Side-chain swaps in an antibody Fv against a Phenylobacterium NTF2 family protein

The surface this antibody Fv covers lies on a nuclear transport factor 2 family protein from Phenylobacterium, and it has two main parts. One is a short stretch of helix, where charged and polar side chains lead into a glycine and a valine. The other is a neighbouring loop with a run of nonpolar residues followed by an arginine. A few residues from other loops complete the site.

The target sequence is: MSRAEIVRAYLKAIEDRGDSLGCFAEDAVQEEFPNALVPTGARRTLADLREAAERGQGVLRSETYEVINLLESGNVVAAEVLWRGVLAVPLRSLQPGDAMKARFAVFFEFEGDKIRRQRNYDCFEPF

The starting Fv is: VH: QVQLVQSGAEVKKPGASVKVSCKASGYTFIYSYIHWVRQAPGQGLEWMGYIDGTNGETKYNEKFRGKATMTSDTSASTAYMELSSLRSDDTAVYYCARSPSGLLLIFYWGQGTTVTVSS VL: DIVMTQSPSTLSASVGDRVTITCKASQDIGNDLAWYQQKPGKAPKLLISDFFGLQSGVPSRFSGSGSGTEFTLTISSLQPDDFATYFCQQLKSSSVTFGQGTKLEIK

Predicted complex (target, then binder):
Amino acid sequence: MSRAEIVRAYLKAIEDRGDSLGCFAEDAVQEEFPNALVPTGARRTLADLREAAERGQGVLRSETYEVINLLESGNVVAAEVLWRGVLAVPLRSLQPGDAMKARFAVFFEFEGDKIRRQRNYDCFEPF
Amino acid sequence: QVQLVQSGAEVKKPGASVKVSCKASGYTFIYSYIHWVRQAPGQGLEWMGYIDGTNGETKYNEKFRGKATMTSDTSASTAYMELSSLRSDDTAVYYCARSPSGLLLIFYWGQGTTVTVSS
Amino acid sequence: DIVMTQSPSTLSASVGDRVTITCKASQDIGNDLAWYQQKPGKAPKLLISDFFGLQSGVPSRFSGSGSGTEFTLTISSLQPDDFATYFCQQLKSSSVTFGQGTKLEIK
């Protein structure tokens, strides 16, 4: 499975609420840079990612990741994504059933066939 | 709109048991924790446990282990809590409450079920 | 278990007052705290949390602040509808705990 295929499978697993974390190295780090949803950003280990996935599982009724651009160079894959999430709970001014929308730029650094580092640049539409 | 509708008030004698139901409406049951929270007359909120609507997994407050049994019926979008060996100090209002799976933040509460235990 | 301690237990205030209710955690819970309002004979209602903000239908006079072990709920100008009991809840540990409650009474 190519690194690009691993990234596509990762995003699909999130949409399908499957095991999305099997593709990470044990010492992987995800960085989410400051954005409208998470104003101070976040830095997550694999253990943090498991906790976050569990903690956020019921927040959305559904979500989609439409990959509009995927670039691979060496051990890096970059994805440009149109993201949509339908809320299951109220969030700020949004109500259950409302959609959040964003454009994501995501950089995945691989060590072998495992994601070692991930950087997220999440550009949310206003909400 | 999300609603949690609980079964009606119960009057029981000591030693009996009671089973309270909590029916969820609106959207899927399977991405929710259904919590049970007790409030004795004039007292605060006391968490009893939750059941995960996704996989039926439970977590109990140790105080209520053996006293309370939480179950669910996913096809009916209904959670149940059974109290056994009732005593007068089990007299309380029992709430079901909903948080998203993996979160403990309770967005929705049932109307409460009054259980009165008297001889 | 993470012990949540609210103060005061009872607060008497007049319409128009600024009131503050404090909740202290027995260990660092970051920003993982929520506030609930409960009126007599009614179920609790979520007011505010850090990530999800002020809930729909909750007046903007309600605000929360704090991090770590000490948190406050503030009502900037008390209204008749605000006389109720307020509970904090920690969101850090899956062994859920609430504060003992603060009853806000009309003076």

All structures and effects described here are predictions from a structural model, plausible but untested by experiment. Numbering runs sequentially along each chain and follows no antibody scheme. Binder residues carry the label VH or VL, and residues without one belong to the target.

In the starting design, CDR-H3 spans both parts of the site, with VH L103 against R55, VH P100 over G58 and V59, and VH F107 on V89 and P90. From CDR-H1, VH Y27 meets R61 and A88, while VH Y31 meets R17 and Q57. CDR-L2 follows the target loop through VL F51, VL F52 and VL S56, and VL D32 in CDR-L1 pairs with R55. Each design below makes one swap in the parent sequence, meaning the best sequence up to that point, and is ranked against it.

1. The swap VL D32I, in CDR-L1, ranks worse than the parent sequence. The aspartate forms a salt bridge with target R55, and with isoleucine in its place the model cannot place the Fv reliably. A branched hydrocarbon offers nothing to the arginine's positive charge, which is a likely reason for the drop. The aspartate stays.

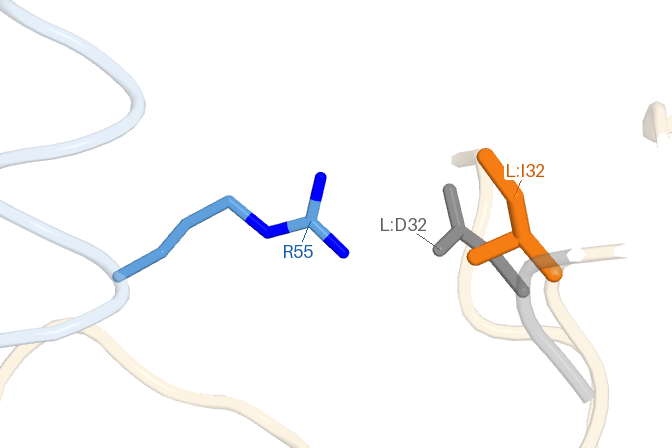
VL D32I laid onto the parent's pose beside target R55, with the old side chain in gray, the new one in orange and the target residue in blue. The close-ups each come from a single predicted structure, whose polar contacts are dashed; the description keeps to bonds found in a majority of the models.

2. VH F107Y adds a hydroxyl to a ring in CDR-H3, and the predicted effect is negative. The phenylalanine rests on V89 and P90 in the nonpolar part of the target loop. The tyrosine design has no dependable bound structure to inspect, but a hydroxyl pushed into such a spot may give up its water without finding a hydrogen-bond partner.

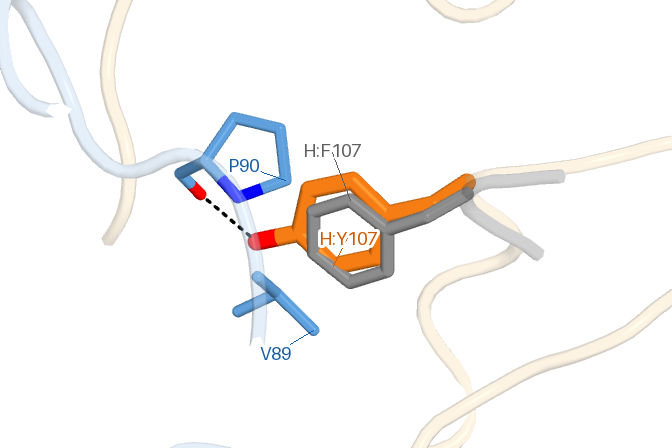
The VH F107Y swap, shown with target V89 and P90.

3. Also in CDR-H3, VH P100F ranks worse. The proline lies against G58 and V59 of the target helix, where the glycine's lack of a side chain allows a close approach. With phenylalanine, the arrangement of the complex becomes uncertain. The larger ring may not fit, and removing proline also lifts a backbone restraint that could be shaping the CDR.

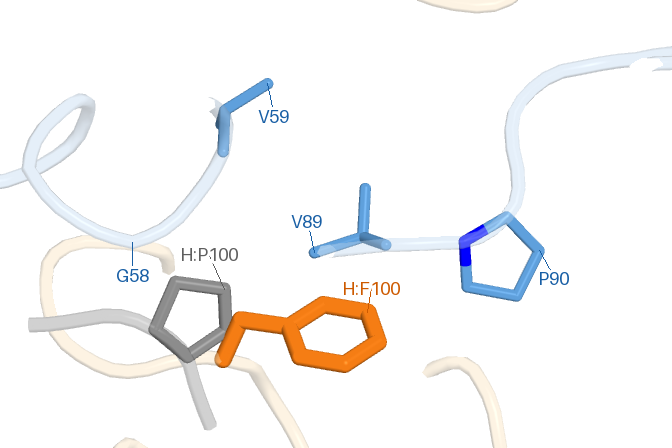
VH P100F with target G58, V59, V89 and P90.

4. The predicted effect of VH L103D, further along CDR-H3, is negative. Leucine lies against target R55, and although an aspartate might seem a natural partner for arginine, no trustworthy complex emerges to show such a pair. Arginine also has a hydrocarbon stem and a flat face that nonpolar groups can cover, and this position probably depends on that kind of contact.

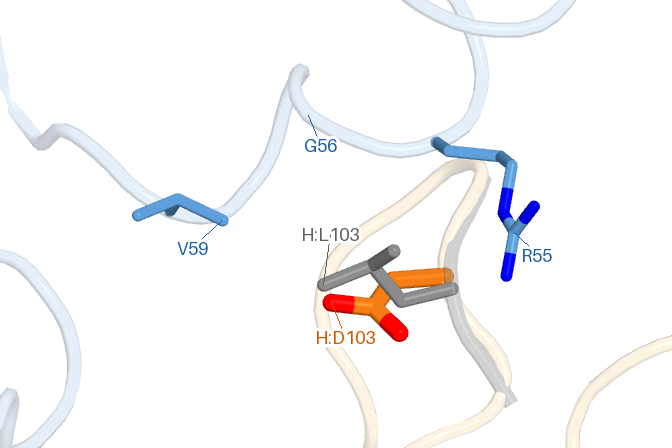
VH L103D superimposed on the parent's pose, with target R55, G56 and V59.

5. VH P100W puts tryptophan in place of the CDR-H3 proline, and the design ranks worse. The proline's fit over target G58 and V59 gives way to a poorly defined complex. Two aromatic replacements now behave alike, which suggests that the position needs compactness, proline's rigidity, or both.

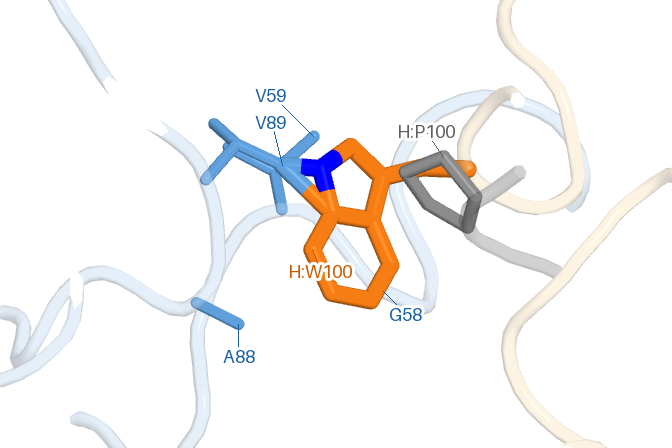
VH P100W among target G58, V59, A88 and V89.

6. With VH G102F in CDR-H3, the predicted effect is negative. The glycine only grazes target E54 and R55, so there appears to be contact to gain, yet the phenylalanine design does not settle convincingly on the target. A rigid, nonpolar ring is plausibly a poor match for these charged neighbours. The parent sequence is still the starting one.

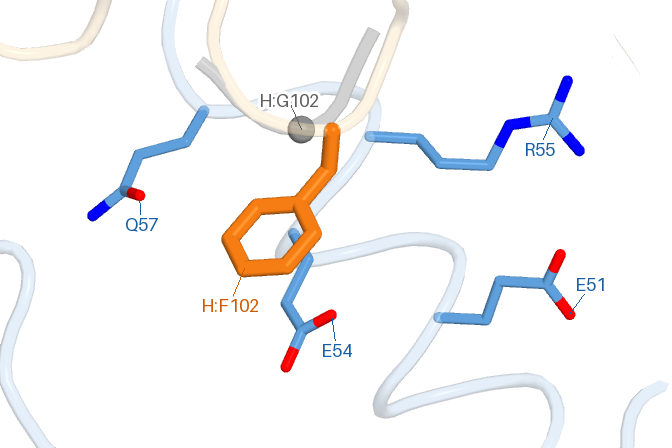
VH G102F laid onto the parent's pose, near target E51, E54, R55 and Q57.

7. In CDR-L2, VL F52L ranks worse. The phenylalanine touches both V59 on the target helix and L91 on the loop, while its backbone hydrogen-bonds to the backbone of R92. Leucine could in principle make the same backbone bond, but the model is unsure where this design sits. The likely loss is the reach and flat surface of the ring.

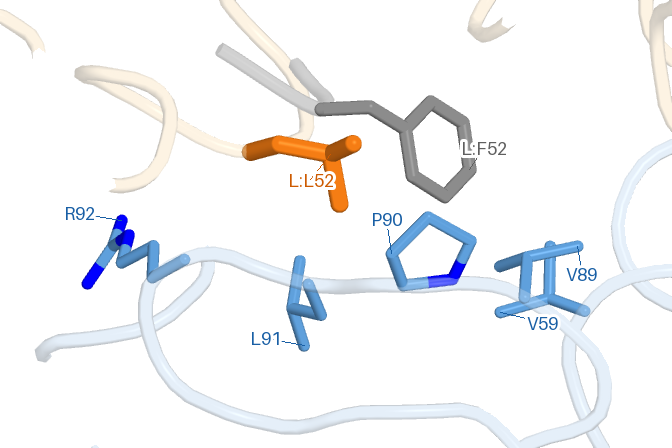
VL F52L with target V59 and the loop residues V89, P90, L91 and R92.

8. VH Y31I, in CDR-H1, leaves the ranking about unchanged. Tyrosine lies against target R17 and Q57, whereas isoleucine contacts G58, and elsewhere VL F51 loses its contact with L91. It seems that another sizeable, hydrophobic side chain can trade one patch of contact for another at little cost. With no clear gain, the parent sequence keeps its tyrosine.

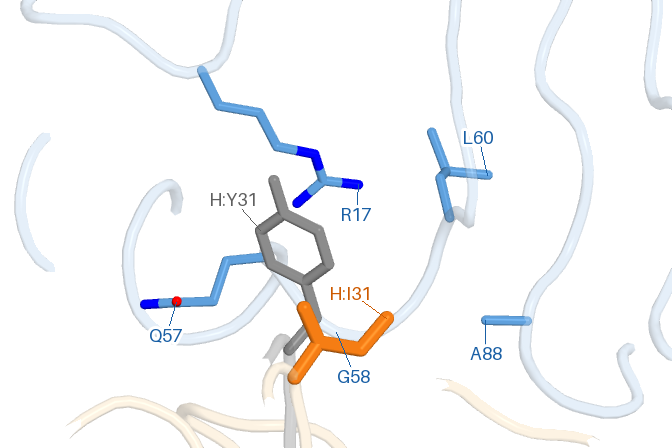
VH Y31I, shown with target R17, Q57, G58, L60 and A88.

9. The CDR-L2 swap VL F52M has a negative predicted effect. Where phenylalanine bridges target V59 and L91 and makes its backbone bond to R92, methionine yields no placement firm enough to read contacts from. Methionine is long, flexible and nonpolar, so together with the leucine result this suggests that hydrophobicity alone cannot stand in for the ring.

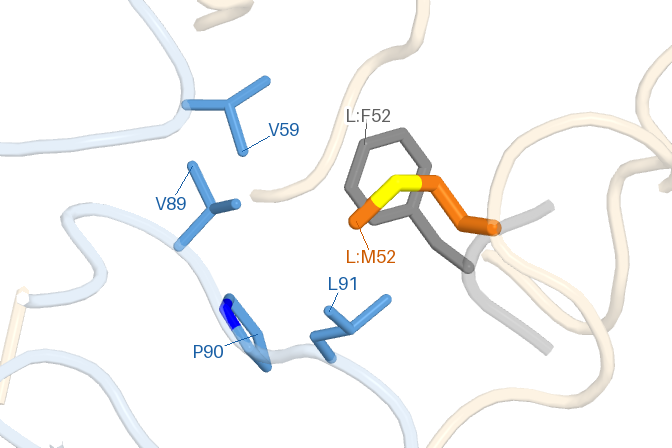
VL F52M beside target V59, V89, P90 and L91.

10. VL Q55I, also in CDR-L2, ranks far better. Glutamine makes only glancing contact with target P90, while isoleucine packs against it. A proline ring presents a hydrocarbon surface with no hydrogen-bond donor, so a branched nonpolar side chain should suit it better than an amide. The gain probably comes from extending the hydrophobic patch that VH F107 already forms there. This design becomes the parent sequence.

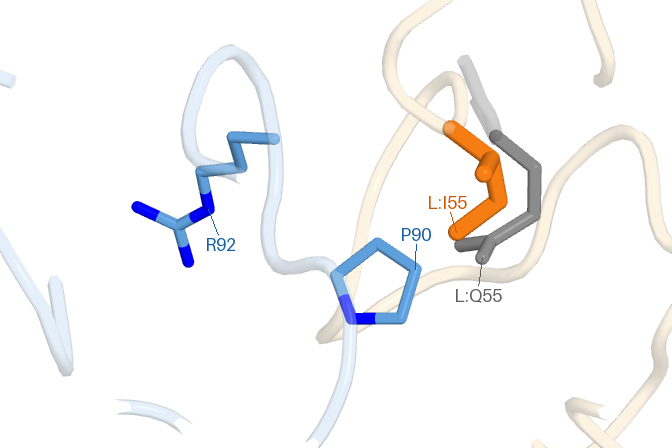
VL Q55I with target P90 and R92.

11. For VH S101R in CDR-H3, the predicted effect is positive. Serine hardly reaches target E54, R55 and G58. Arginine is long enough to lie against E54 and form a salt bridge with it, and giving that acidic side chain a partner is the likely source of the improvement. The swap is carried forward along with VL Q55I.

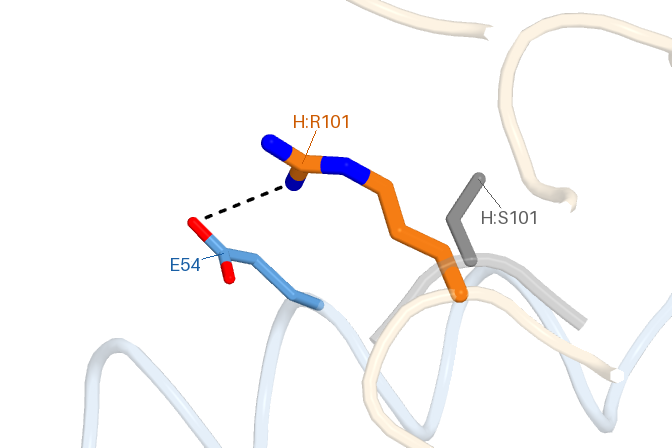
VH S101R next to target E54.

12. VH Y31D brings an acid into CDR-H1 and ranks worse. The tyrosine's packing against target R17 and Q57 is replaced by a salt bridge to R17 and a contact with G58, and VH R101 gains a hydrogen bond to Q57. These contacts look favorable and do not explain the result. One possibility is that the new ion pair fails to repay the loss of the ring and the cost of stripping water from a carboxylate. The tyrosine stays.

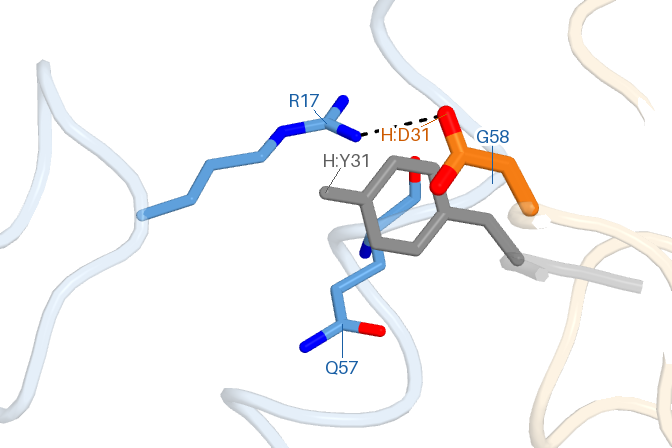
VH Y31D with target R17, Q57 and G58.

13. VL F52L, now made in the parent sequence carrying VL I55 and VH R101, ranks far worse. Phenylalanine again contacts target V59 and L91 and bonds to the R92 backbone, and again the leucine design has no credible docked arrangement. The gains at P90 and E54 apparently do not make this CDR-L2 ring dispensable.

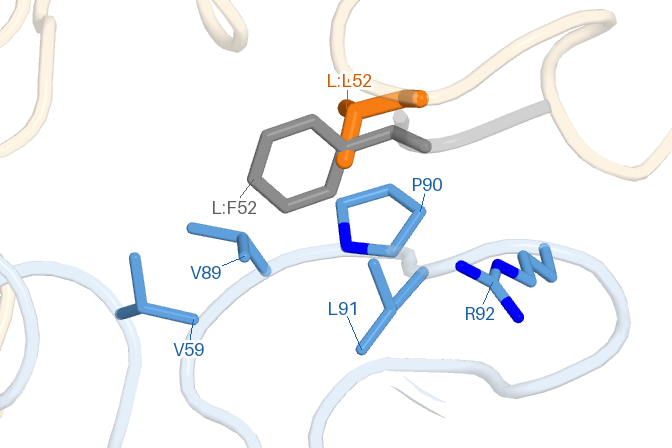
VL F52L in the later parent sequence, with target V59, V89, P90, L91 and R92.

14. The design with VH G102K in CDR-H3 ranks better. Glycine here just brushes target R55, whereas lysine lies along E54 and forms a salt bridge with it. VH R101 gives up its packing against E54 but keeps its own salt bridge, so the neighbouring basic residues share the glutamate. Set beside the phenylalanine result in an earlier parent, this suggests that the position has room for a long side chain if it is flexible and suitably charged. The lysine joins the parent sequence.

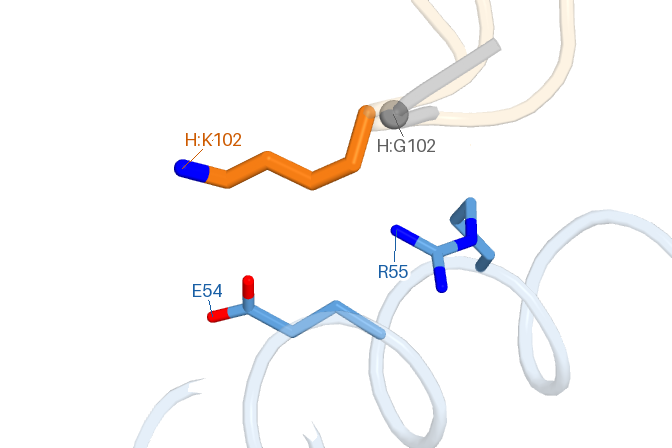
VH G102K beside target E54 and R55.

15. Shrinking the CDR-H1 tyrosine with VH Y31S has a negative predicted effect. The ring rests against target R17 and Q57, but serine only skims those residues and G58, and nearby VH Y27 stops packing against G58. Since isoleucine is tolerated earlier in the series while aspartate and serine both rank worse, nonpolar bulk seems to be what matters here. The swap is not kept.

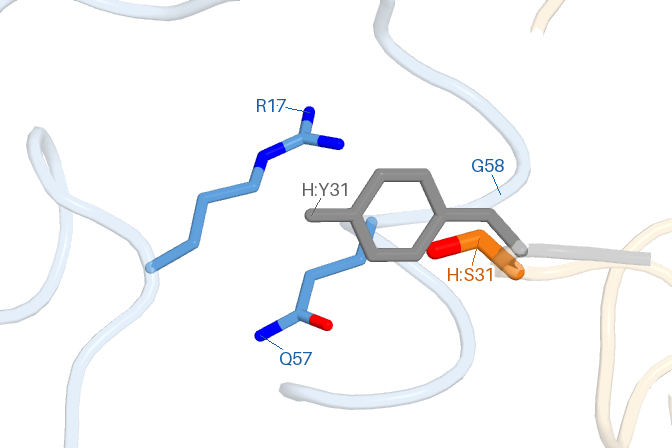
VH Y31S, shown with target R17, Q57 and G58.

16. VH R101N, in CDR-H3, ranks far worse. The arginine's salt bridge to target E54 disappears, and asparagine instead sits against R55 and Q57 and hydrogen-bonds to their backbone. VL D32 regains a salt bridge to R55 that the current parent lacks, while VH Y27 loses both its packing against G58 and its hydrogen bond to that residue's backbone. The new polar contacts apparently cannot make up for the lost charge pair and the loosened CDR-H1, though the design does not separate those two costs. The arginine stays.

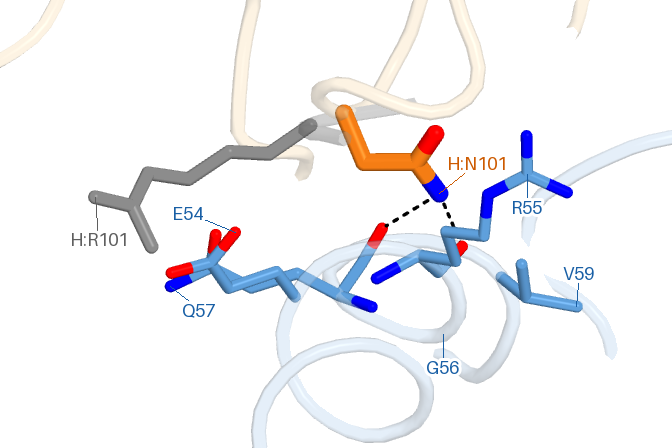
VH R101N with target E54, R55, G56, Q57 and V59.

17. The predicted effect of VL F52Y in CDR-L2 is roughly neutral. In this parent the phenylalanine contacts target V59, V89 and L91. Tyrosine loses V89 but keeps the others, along with the backbone hydrogen bond to R92. In view of the leucine and methionine results, the aromatic ring looks like the essential feature, with the hydroxyl tolerated but adding no clear benefit. The parent sequence keeps phenylalanine.

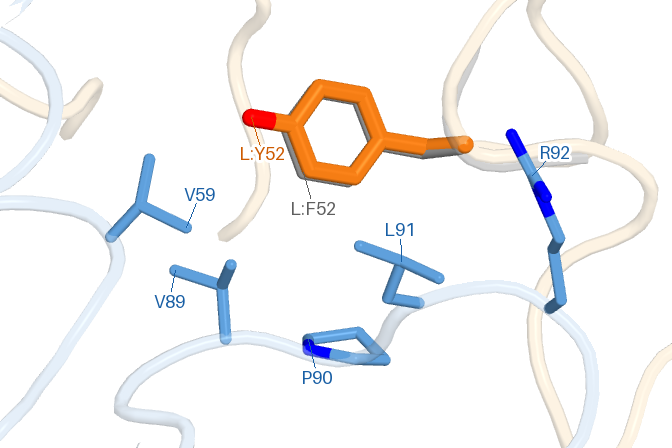
VL F52Y among target V59, V89, P90, L91 and R92.

The best design of the series is design 14, which carries VL Q55I, VH S101R and VH G102K. It ranks far better than the starting Fv, and its interface is predicted with confidence.

Its sequence is: VH: QVQLVQSGAEVKKPGASVKVSCKASGYTFIYSYIHWVRQAPGQGLEWMGYIDGTNGETKYNEKFRGKATMTSDTSASTAYMELSSLRSDDTAVYYCARSPRKLLLIFYWGQGTTVTVSS VL: DIVMTQSPSTLSASVGDRVTITCKASQDIGNDLAWYQQKPGKAPKLLISDFFGLISGVPSRFSGSGSGTEFTLTISSLQPDDFATYFCQQLKSSSVTFGQGTKLEIK

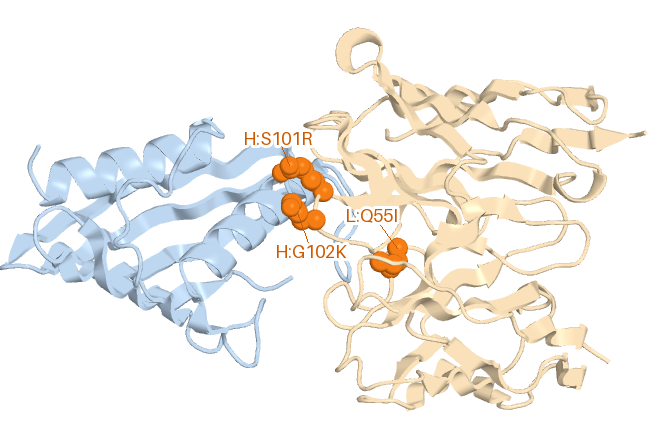
The whole final complex, with the target in pale blue, the binder in pale orange and the side chains that differ from the start as orange spheres.

Along the target loop, the predictions favor nonpolar cover of the right shape. That means isoleucine at VL 55 against P90, phenylalanine at VH 107 against V89 and P90, and an aromatic ring, either phenylalanine or tyrosine, at VL 52 between V59 and L91. In the final model, hydrogen bonds surround this patch, from VL F51, VL F52 and VL S56 to R92, from VL S56 to Q95, and from VH Y108 to the backbone of A88, although no swap isolates their contribution.

Along the helix, the predictions favor long, positively charged side chains at VH 101 and VH 102 to pair with E54, a compact proline at VH 100 over G58 and V59, and leucine at VH 103 against R55. Beside them, VH 31 does best with a bulky residue such as tyrosine or isoleucine, and VH Y27 holds G58 in the final model. Aspartate is preferred to isoleucine at VL 32 in the starting design, although its salt bridge is absent from the final complex.

The swaps to avoid, by these predictions, are large aromatics at VH 100, phenylalanine at VH 102, an added hydroxyl at VH 107, nonaromatic replacements at VL 52, an acid at VH 103, and short polar side chains at VH 31 or VH 101. A new salt bridge or hydrogen bond does not by itself predict tighter binding on this surface. The swaps that help all replace a residue that scarcely reaches the target with one whose chemistry matches the side chain opposite.